Designing a nanobody against a Paenibacillus HTH LytTR-type domain-containing protein

The target is an HTH LytTR-type domain-containing protein from Paenibacillus: MSYLSVTGNADGSAGIITVDFQDILFLKSNTNESQSILVHTRGGIYYIMGLLRYWVKALNSSGCHFSIVDRGTAVNIDNVARLDRGFKVAYFNNPSDPSSQNCTIAYHRYRLVEKELTMINPDIVIG

The starting nanobody, numbered sequentially along its chain, is: QVKLQQSGGGLVQPGGSLRLSCAASESVFSPNEMGWYRQAPGNQRELVATILSSRVTDYADSVKGRFTISRDNAKNTVYLQMNNLEPGDTAVYYCNLDDDFDIDVDNNYWGQGTQVTVSS

This is the structural model for those sequences.
């Protein structure tokens, strides 16, 4: 069982769907709505309620490899394709696809994040 | 309210060793990032070493090979083992616990500081 129940919008009025853990790219705290989390997936952006700490713990206890990379941002390490050292950005799709989803990595934490992510996912391209 | 209590520090001769400790006051607190910073008079506060809950570490180039950061997650305690100390290591050392999980909650805490002085 590797599914997360999410909603199509922040207040739940768009209903519930399920997403496979493998399709989750990263979680980001919603700055526009308290205790709302954006679930960035291969199929779109969905929503869950709660605190990022809670959901990262729950997903990792369920076999995932999520890590905090910036304030309010946790990446699914298994889905990181590339790390850009210059701009401190994680990409989740083929490096040749400039339209791929991405998230920022805190500058002060970048070296730690790169070490942690590449230890868990050695296929990550550094560049 | 989390409080950080630092211990260790003091006066030591060049080549000597010290061990710093920093413990959080509440056992349920579980910060993702713990670290040590230092500040000498007239300088900016600089990073010395950091450690994640996964125990991945990073060090300033000036202390690599001489300092070792470690943590005890059950005790919410971070340590800095400082070996082969040099006069340039003289500073006030601060521990920092930083947890960036929730944007609505400030989880960035600093210890009170402890003086380390390396002189003959």
């Amino acid at each position: 069982m590797s599914y997360l129940s999410v909603t199509g919008n922040a207040d739940g009025s768009a209903g519930i769907i399920t997403v496979d853990f493998q399709d989750i790219l990263f979680l980001k705290s919603n700055t526009n709505e308290s205790q709302s989390i954006l679930v960035h997936t291969r199929g779109g952006i969905y929503y869950i309620m709660g605190l990022l700490r809670y959901w990262v713990k729950a997903l990792n206890s369920s076999g995932c490899h999520f890590s905090i990379v910036d304030r309010g941002t946790a990446v699914n390490i298994d889905n990181v394709a590339r790390l850009d050292r210059g701009f401190k950005v994680a990409y989740f799709n083929n490096p040749s696809d400039p339209s791929s989803q991405n998230c920022t990595i805190a500058y002060h934490r970048y070296r730690l994040v790169e070490k942690e992510l590449t230890m868990i996912n050695p296929d990550i391209v550094i560049g | 309210q989390v409080k950080l209590q630092q211990s260790g520090g003091g006066l030591v001769q060049p080549g000597g060793s010290l061990r710093l400790s920093c413990a959080a006051s509440e056992s349920v607190f579980s910060p993702n990032e713990m670290g040590w910073y230092r500040q000498a008079p007239g300088n900016q506060r600089e990073l010395v070493a950091t450690i994640l809950s996964s125990r991945v570490t990073d060090y300033a180039d000036s202390v690599k090979g001489r300092f070792t950061i470690s943590r005890d997650n059950a005790k919410n305690t971070v340590y800095l083992q400082m070996n082969n100390l040099e006069p340039g290591d003289t500073a006030v050392y601060y521990c920092n616990l930083d947890d960036d999980f929730d944007i609505d909650v400030d989880n960035n805490y600093w210890g009170q500081g402890t003086q380390v002085t390396v002189s003959s």

All structures and binding effects described here are predicted by computation, and none has been measured.

What happens when the nanobody's CDR3 takes the swap D100Y? Predicted affinity increases. The aspartate forms a salt bridge with target R109 and rests against R71. The tyrosine gives up that bridge but lies against I68, D70, R71 and R109 and hydrogen-bonds to H108, keeping the backbone hydrogen bond to G72. Elsewhere, binder N32 gains a hydrogen bond to R109 and binder D98 pairs with R71, while binder V105 loses its backbone bond to R71. A broad ring that covers more surface seems worth more here than the charge it replaces. This variant becomes the template, the design on which further swaps are made.

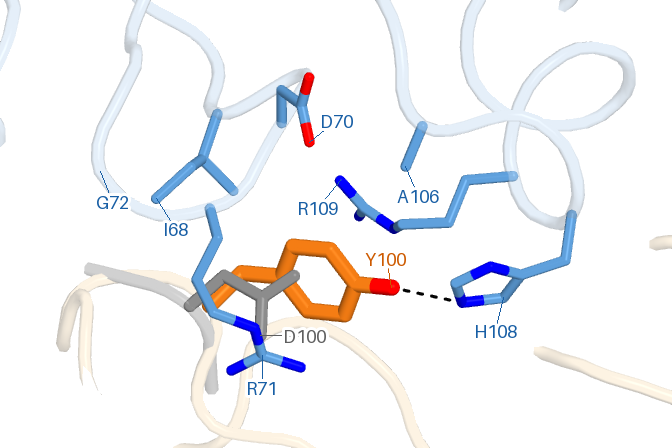
D100Y beside target I68, D70, R71, G72, A106, H108 and R109, with the old side chain gray, the new one orange and the target's residues blue. Only one of the repeated predictions is pictured each time, with dashes for its possible hydrogen bonds; the text counts only contacts that most of the models share.

How does the neighboring swap F101D fare? Predicted affinity falls sharply. The phenylalanine sits against target L52, R53, V56 and I68, a mostly hydrophobic patch. With aspartate there, the calculation cannot place the nanobody reliably, so there are no new contacts to compare. Probably a short, charged side chain both leaves the patch uncovered and is costly to strip of water. The template keeps F101.

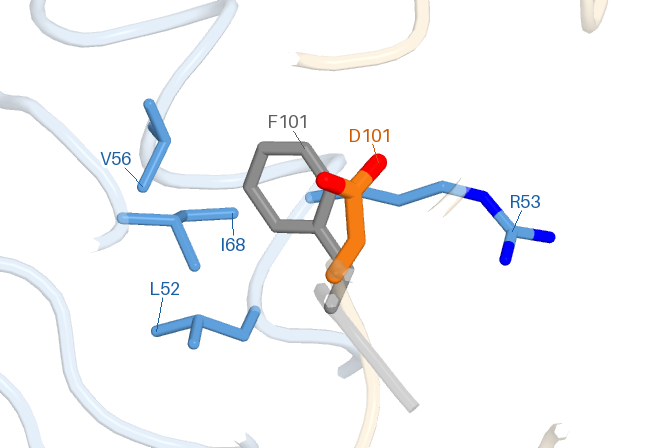
Position 101 in F101D, shown with target L52, R53, V56 and I68.

What does S54A do in CDR2? The variant is expected to be a weaker binder. The serine hydrogen-bonds to target E116, whereas alanine has no hydroxyl and makes no lasting contact. Binder V28, E33 and R55 pick up packing against target R53, L112 and M119 respectively, but binder N32 loses its bond to R109 and binder D58 leaves L112. The added packing apparently does not repay these losses, and S54 stays.

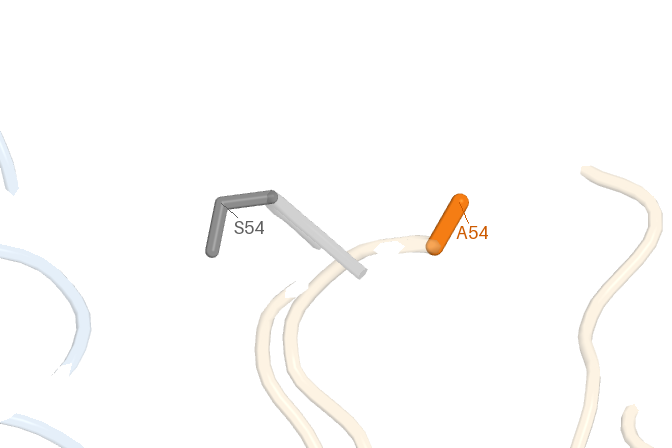
S54A, with the old binder laid onto the new pose and no target residue near enough to draw.

And what of E33L in the nanobody's CDR1? Predicted affinity is essentially unchanged. The glutamate's salt bridge with target R109 gives way to a leucine that only grazes R109 and L112, and binder V56 slips off M119. The bridge thus seems to contribute little, perhaps because pairing two charges barely repays the water they shed. The template is left as it is.

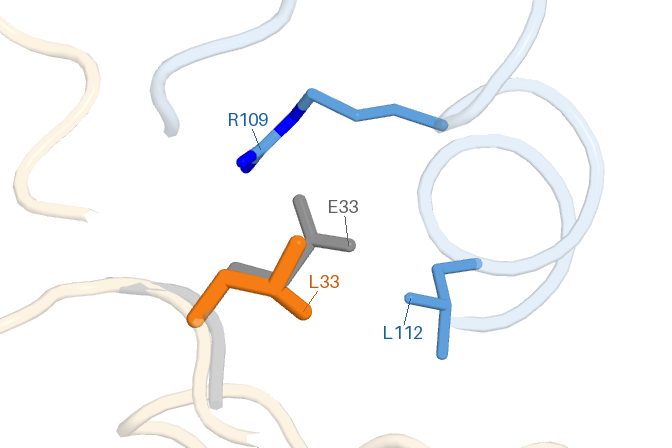
E33L next to target R109 and L112.

What is the effect of S54G in CDR2? This swap is predicted to diminish binding greatly. Glycine, like alanine, cannot keep the hydrogen bond to target E116 and has no steady contact of its own. Binder V56 gains packing on L112, and binder N32 loses its bond to R109. These contacts do not explain why the drop exceeds alanine's, though glycine may also loosen the loop. The serine is retained.

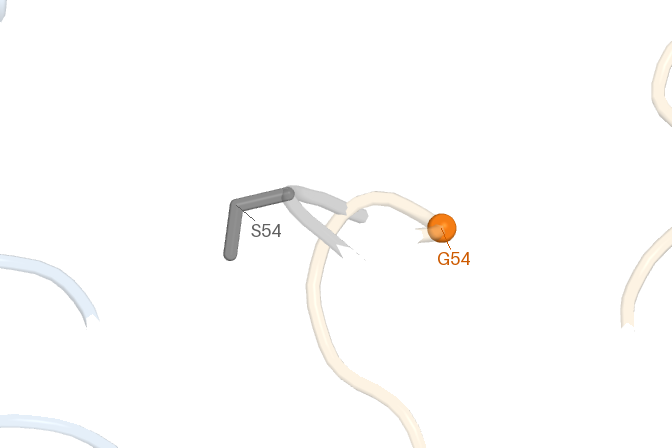
S54G, with the old binder overlaid on the new pose and no target residue within drawing range.

Where does S54R leave the design? It is disfavored by the calculation. Arginine could in principle pair with target E116, but in the model it settles on no partner. Binder E33 and V56 gain contact with L112 and binder R55 with M119, while binder V56 loses K115. Alanine, glycine and arginine all forfeit the bond to E116, which suggests that the position needs a short hydrogen-bond donor in the right place. The template is unchanged.

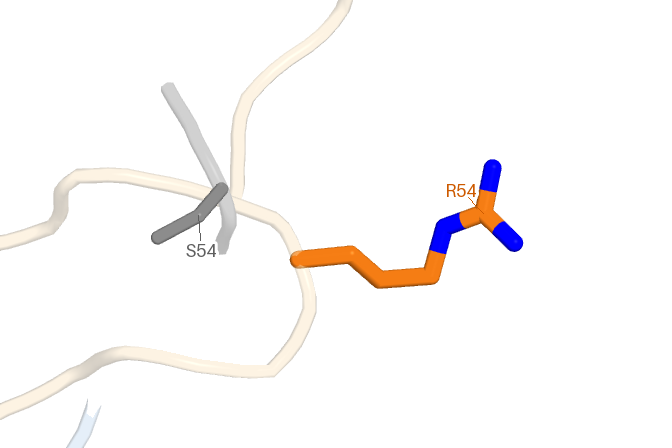
S54R, with the old binder superposed on the new pose and no target residue close enough to show.

How does F101L compare with the template? Predicted affinity decreases. Of the phenylalanine's partners, target L52, R53, V56 and I68, the leucine keeps only R53. The backbone bond to G72 shifts from binder Y100 to L101, and the links from binder N32 to R109 and D98 to R71 disappear. Leucine costs less than aspartate, but hydrophobicity alone seems insufficient, and the patch probably needs the reach and flat face of the ring. F101 remains.

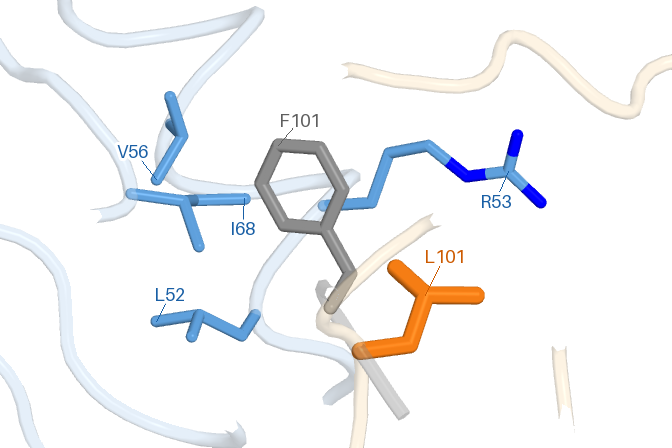
F101L with target L52, R53, V56 and I68.

What follows from L52M in the nanobody's CDR2? A weaker binder is expected. Methionine lies against target L112 and E116 just as leucine does, and the only contact lost is binder N32's hydrogen bond to R109. That leaves the result largely unexplained, although a more flexible side chain may pay more to hold the same position. The leucine stays.

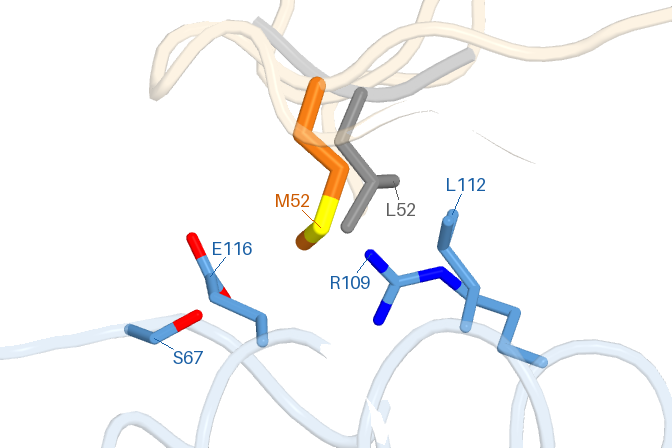
L52M among target S67, R109, L112 and E116.

What does the combination P31E+E33L+D98E+D104Y do? It is predicted to boost binding. In CDR1, E31 forms a salt bridge with target K57 where proline had no steady contact, and L33 trades the bridge to R109 for packing against it. In CDR3, D98 pairs with target R71, but the longer E98 instead packs against and hydrogen-bonds to H108, and holds R109 through both a salt bridge and a backbone bond. Y104 hydrogen-bonds to the backbone of target N30, where the aspartate only brushed R71. Binder D102 and I103 gain backbone bonds to R71, and binder N32 loses its bond to R109.

The new glutamates plausibly suit this basic surface, with E98 taking over the charge pairing that position 33 gives up. Only E33L has been tested alone, with no clear effect, so no single swap can be credited. All four enter the template.

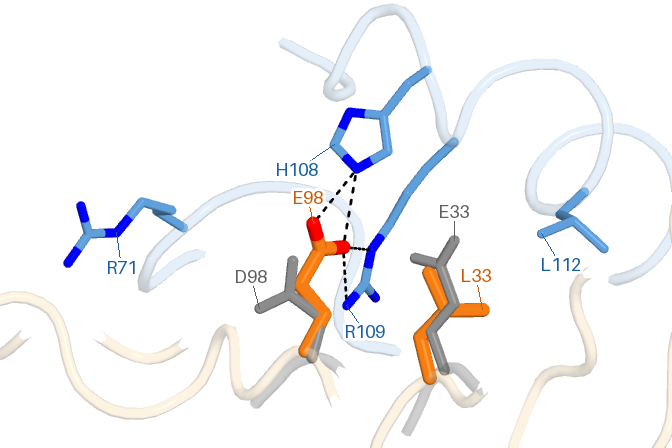
D98E and E33L with target R71, H108, R109 and L112.

What comes of D106P in CDR3? Predicted affinity rises. Neither the aspartate nor the proline is in steady contact with the target, and binder D102 even loses its backbone bond to R71, so the contacts do not account for the gain. Proline restricts the backbone and may help hold the loop in its bound shape. The swap is carried forward.

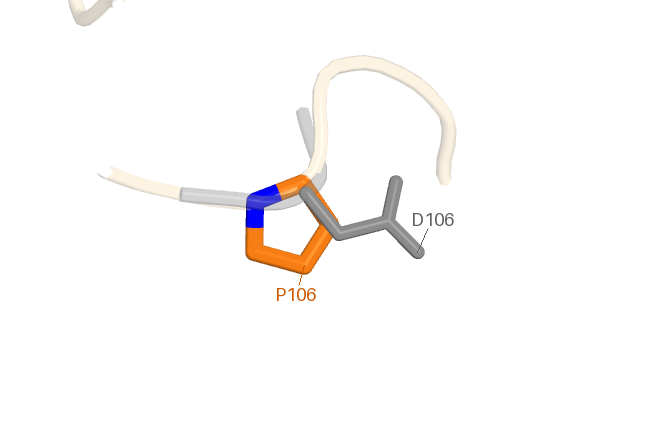
D106P, with no target residue near enough to be drawn.

How does the design respond to I103H in CDR3? Predicted affinity falls. The isoleucine nestles against target S29, T31 and R71, whereas histidine only skims R71 and G72. Binder Y104 picks up T31, but binder E31 loses a salt bridge that it makes with R53 in the template. A branched aliphatic side chain appears to fit this spot better than a flat, polar ring. The template keeps I103.

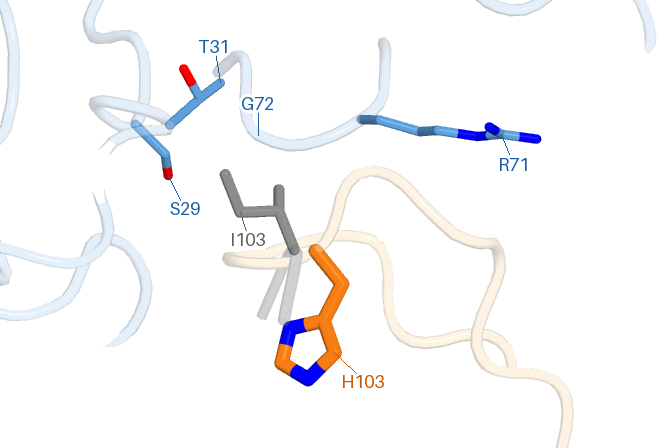
I103H beside target S29, T31, R71 and G72.

What results from Y100W+F101M+D102T+Y104S, all in CDR3? The variant is expected to be a much weaker binder. W100 keeps the tyrosine's partners, which by now include target A106, and adds V69. M101 holds target R53, V56 and I68 but loses L52. T102 and S104 each form a backbone bond to R71, replacing residues that hardly touch the target. Meanwhile, binder E98 loses its packing on H108 and its backbone bond to R109. The missing ring at 101 and the disturbed E98 are plausible causes, but the four swaps cannot be separated. None is kept.

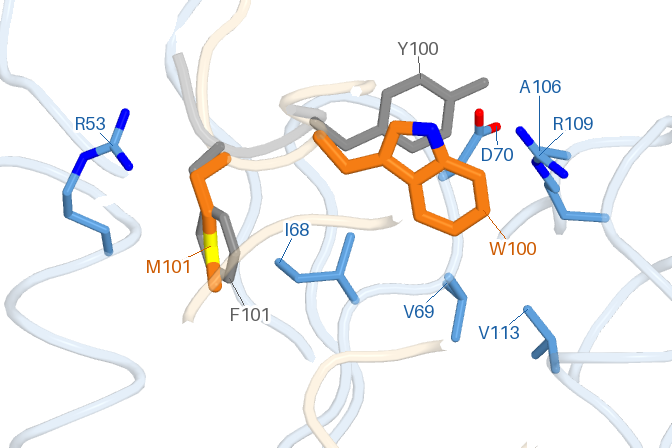
Y100W and F101M with target R53, I68, V69, D70, A106, R109 and V113.

What about L52Y+S54D+D58R+Y100K, across CDR2 and CDR3? Predicted affinity decreases steeply. No trustworthy bound arrangement emerges, so only the old contacts can guide an explanation. Binder L52 packs against target L112 and E116, and a tyrosine might crowd them. D54 would bring a negative charge to E116, R58 would face R111 and K115 where aspartate forms salt bridges, and K100 would lie near R71 and R109. Repulsion between like charges is a likely contributor, though no swap is isolated. The template stands.

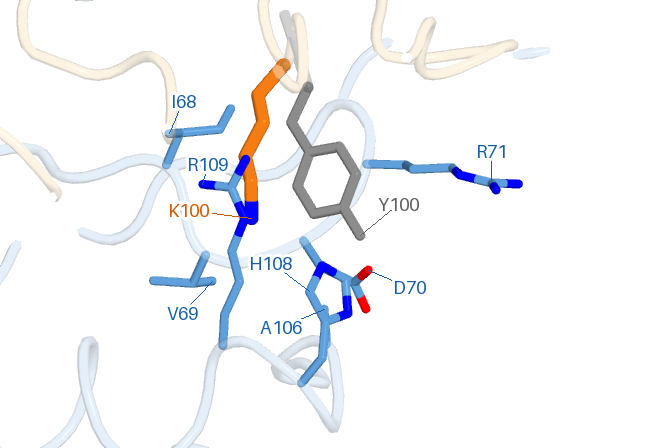
Y100K, with the variant laid onto the earlier design's pose, beside target I68, V69, D70, R71, A106, H108 and R109.

How does S54Y+Y100Q+F101D+N107Q turn out? The calculation strongly disfavors it. Y54 leans on target E116 and I120 without the serine's hydrogen bond. Q100 keeps D70, R109 and the backbone bond to G72 but loses I68, R71, A106 and H108. D101 touches target L52 and R53 and forms a salt bridge with the latter, yet abandons V56 and I68. Q107 loses the asparagine's contact with R71. In addition, binder E31 gives up its bridges to R53 and K57, and binder D58 its packing on R111. F101D is very costly alone and may explain much of this, though the other swaps could contribute. All four are dropped.

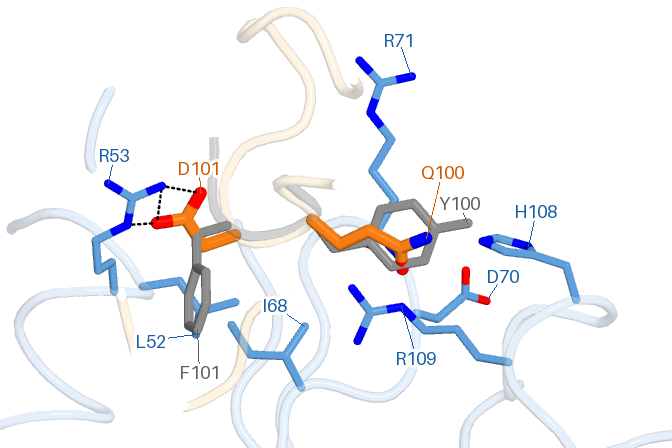
Y100Q and F101D with target L52, R53, I68, D70, R71, H108 and R109.

What is the consequence of D99N in CDR3? Predicted affinity falls a long way. The aspartate forms a salt bridge with target R53, while asparagine, similar in size but neutral, finds no steady partner. A new hydrogen bond from binder Y104 to the backbone of target E33 does not make up for it. Since the shape barely changes, the charge is probably what matters, in contrast to the dispensable bridge at binder position 33. D99 stays.

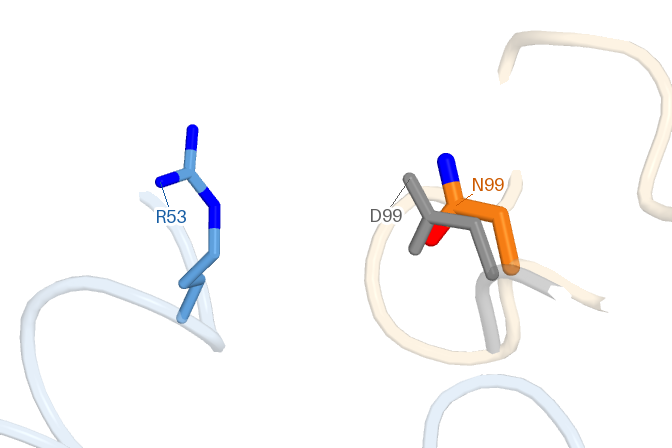
D99N with target R53.

The best design overall carries P31E+E33L+D98E+D100Y+D104Y+D106P. Its interface is modelled with confidence, and it is expected to be a much stronger binder than the starting nanobody.

Its sequence is: QVKLQQSGGGLVQPGGSLRLSCAASESVFSENLMGWYRQAPGNQRELVATILSSRVTDYADSVKGRFTISRDNAKNTVYLQMNNLEPGDTAVYYCNLEDYFDIYVPNNYWGQGTQVTVSS

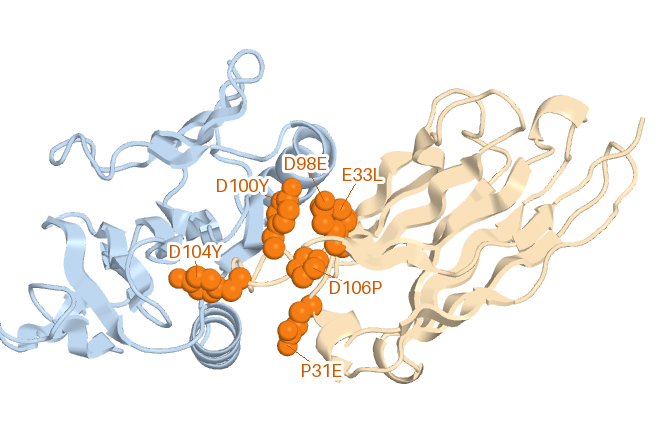
The whole final complex, with the target pale blue, the binder pale orange and the side chains that differ from the start as orange spheres.

For this target, the predictions favor a CDR3 that combines aromatic packing with well-placed negative charge. Binder position 101 does best with phenylalanine against target L52, R53, V56 and I68, position 100 with tyrosine over the surface from I68 to R71 and around H108 and R109, and position 99 with an acid paired to R53. Position 103 prefers isoleucine against target S29, T31 and R71, and proline helps at 106 without steady contact. In CDR2, the calculation favors leucine at 52 against target L112 and E116, and serine at 54 to hydrogen-bond with E116. Glutamates at binder 31 and 98 and aspartate at 58 complement target R53 and K57, R109, and R111 and K115 respectively, although their separate contributions are untested. Position 33 accepts glutamate or leucine.

The predictions argue against shrinking or charging the side chain at 101, neutralizing 99, putting histidine at 103 or methionine at 52, and giving up the serine at 54. Placing like charges face to face also looks unfavorable, though that evidence comes from a combined variant.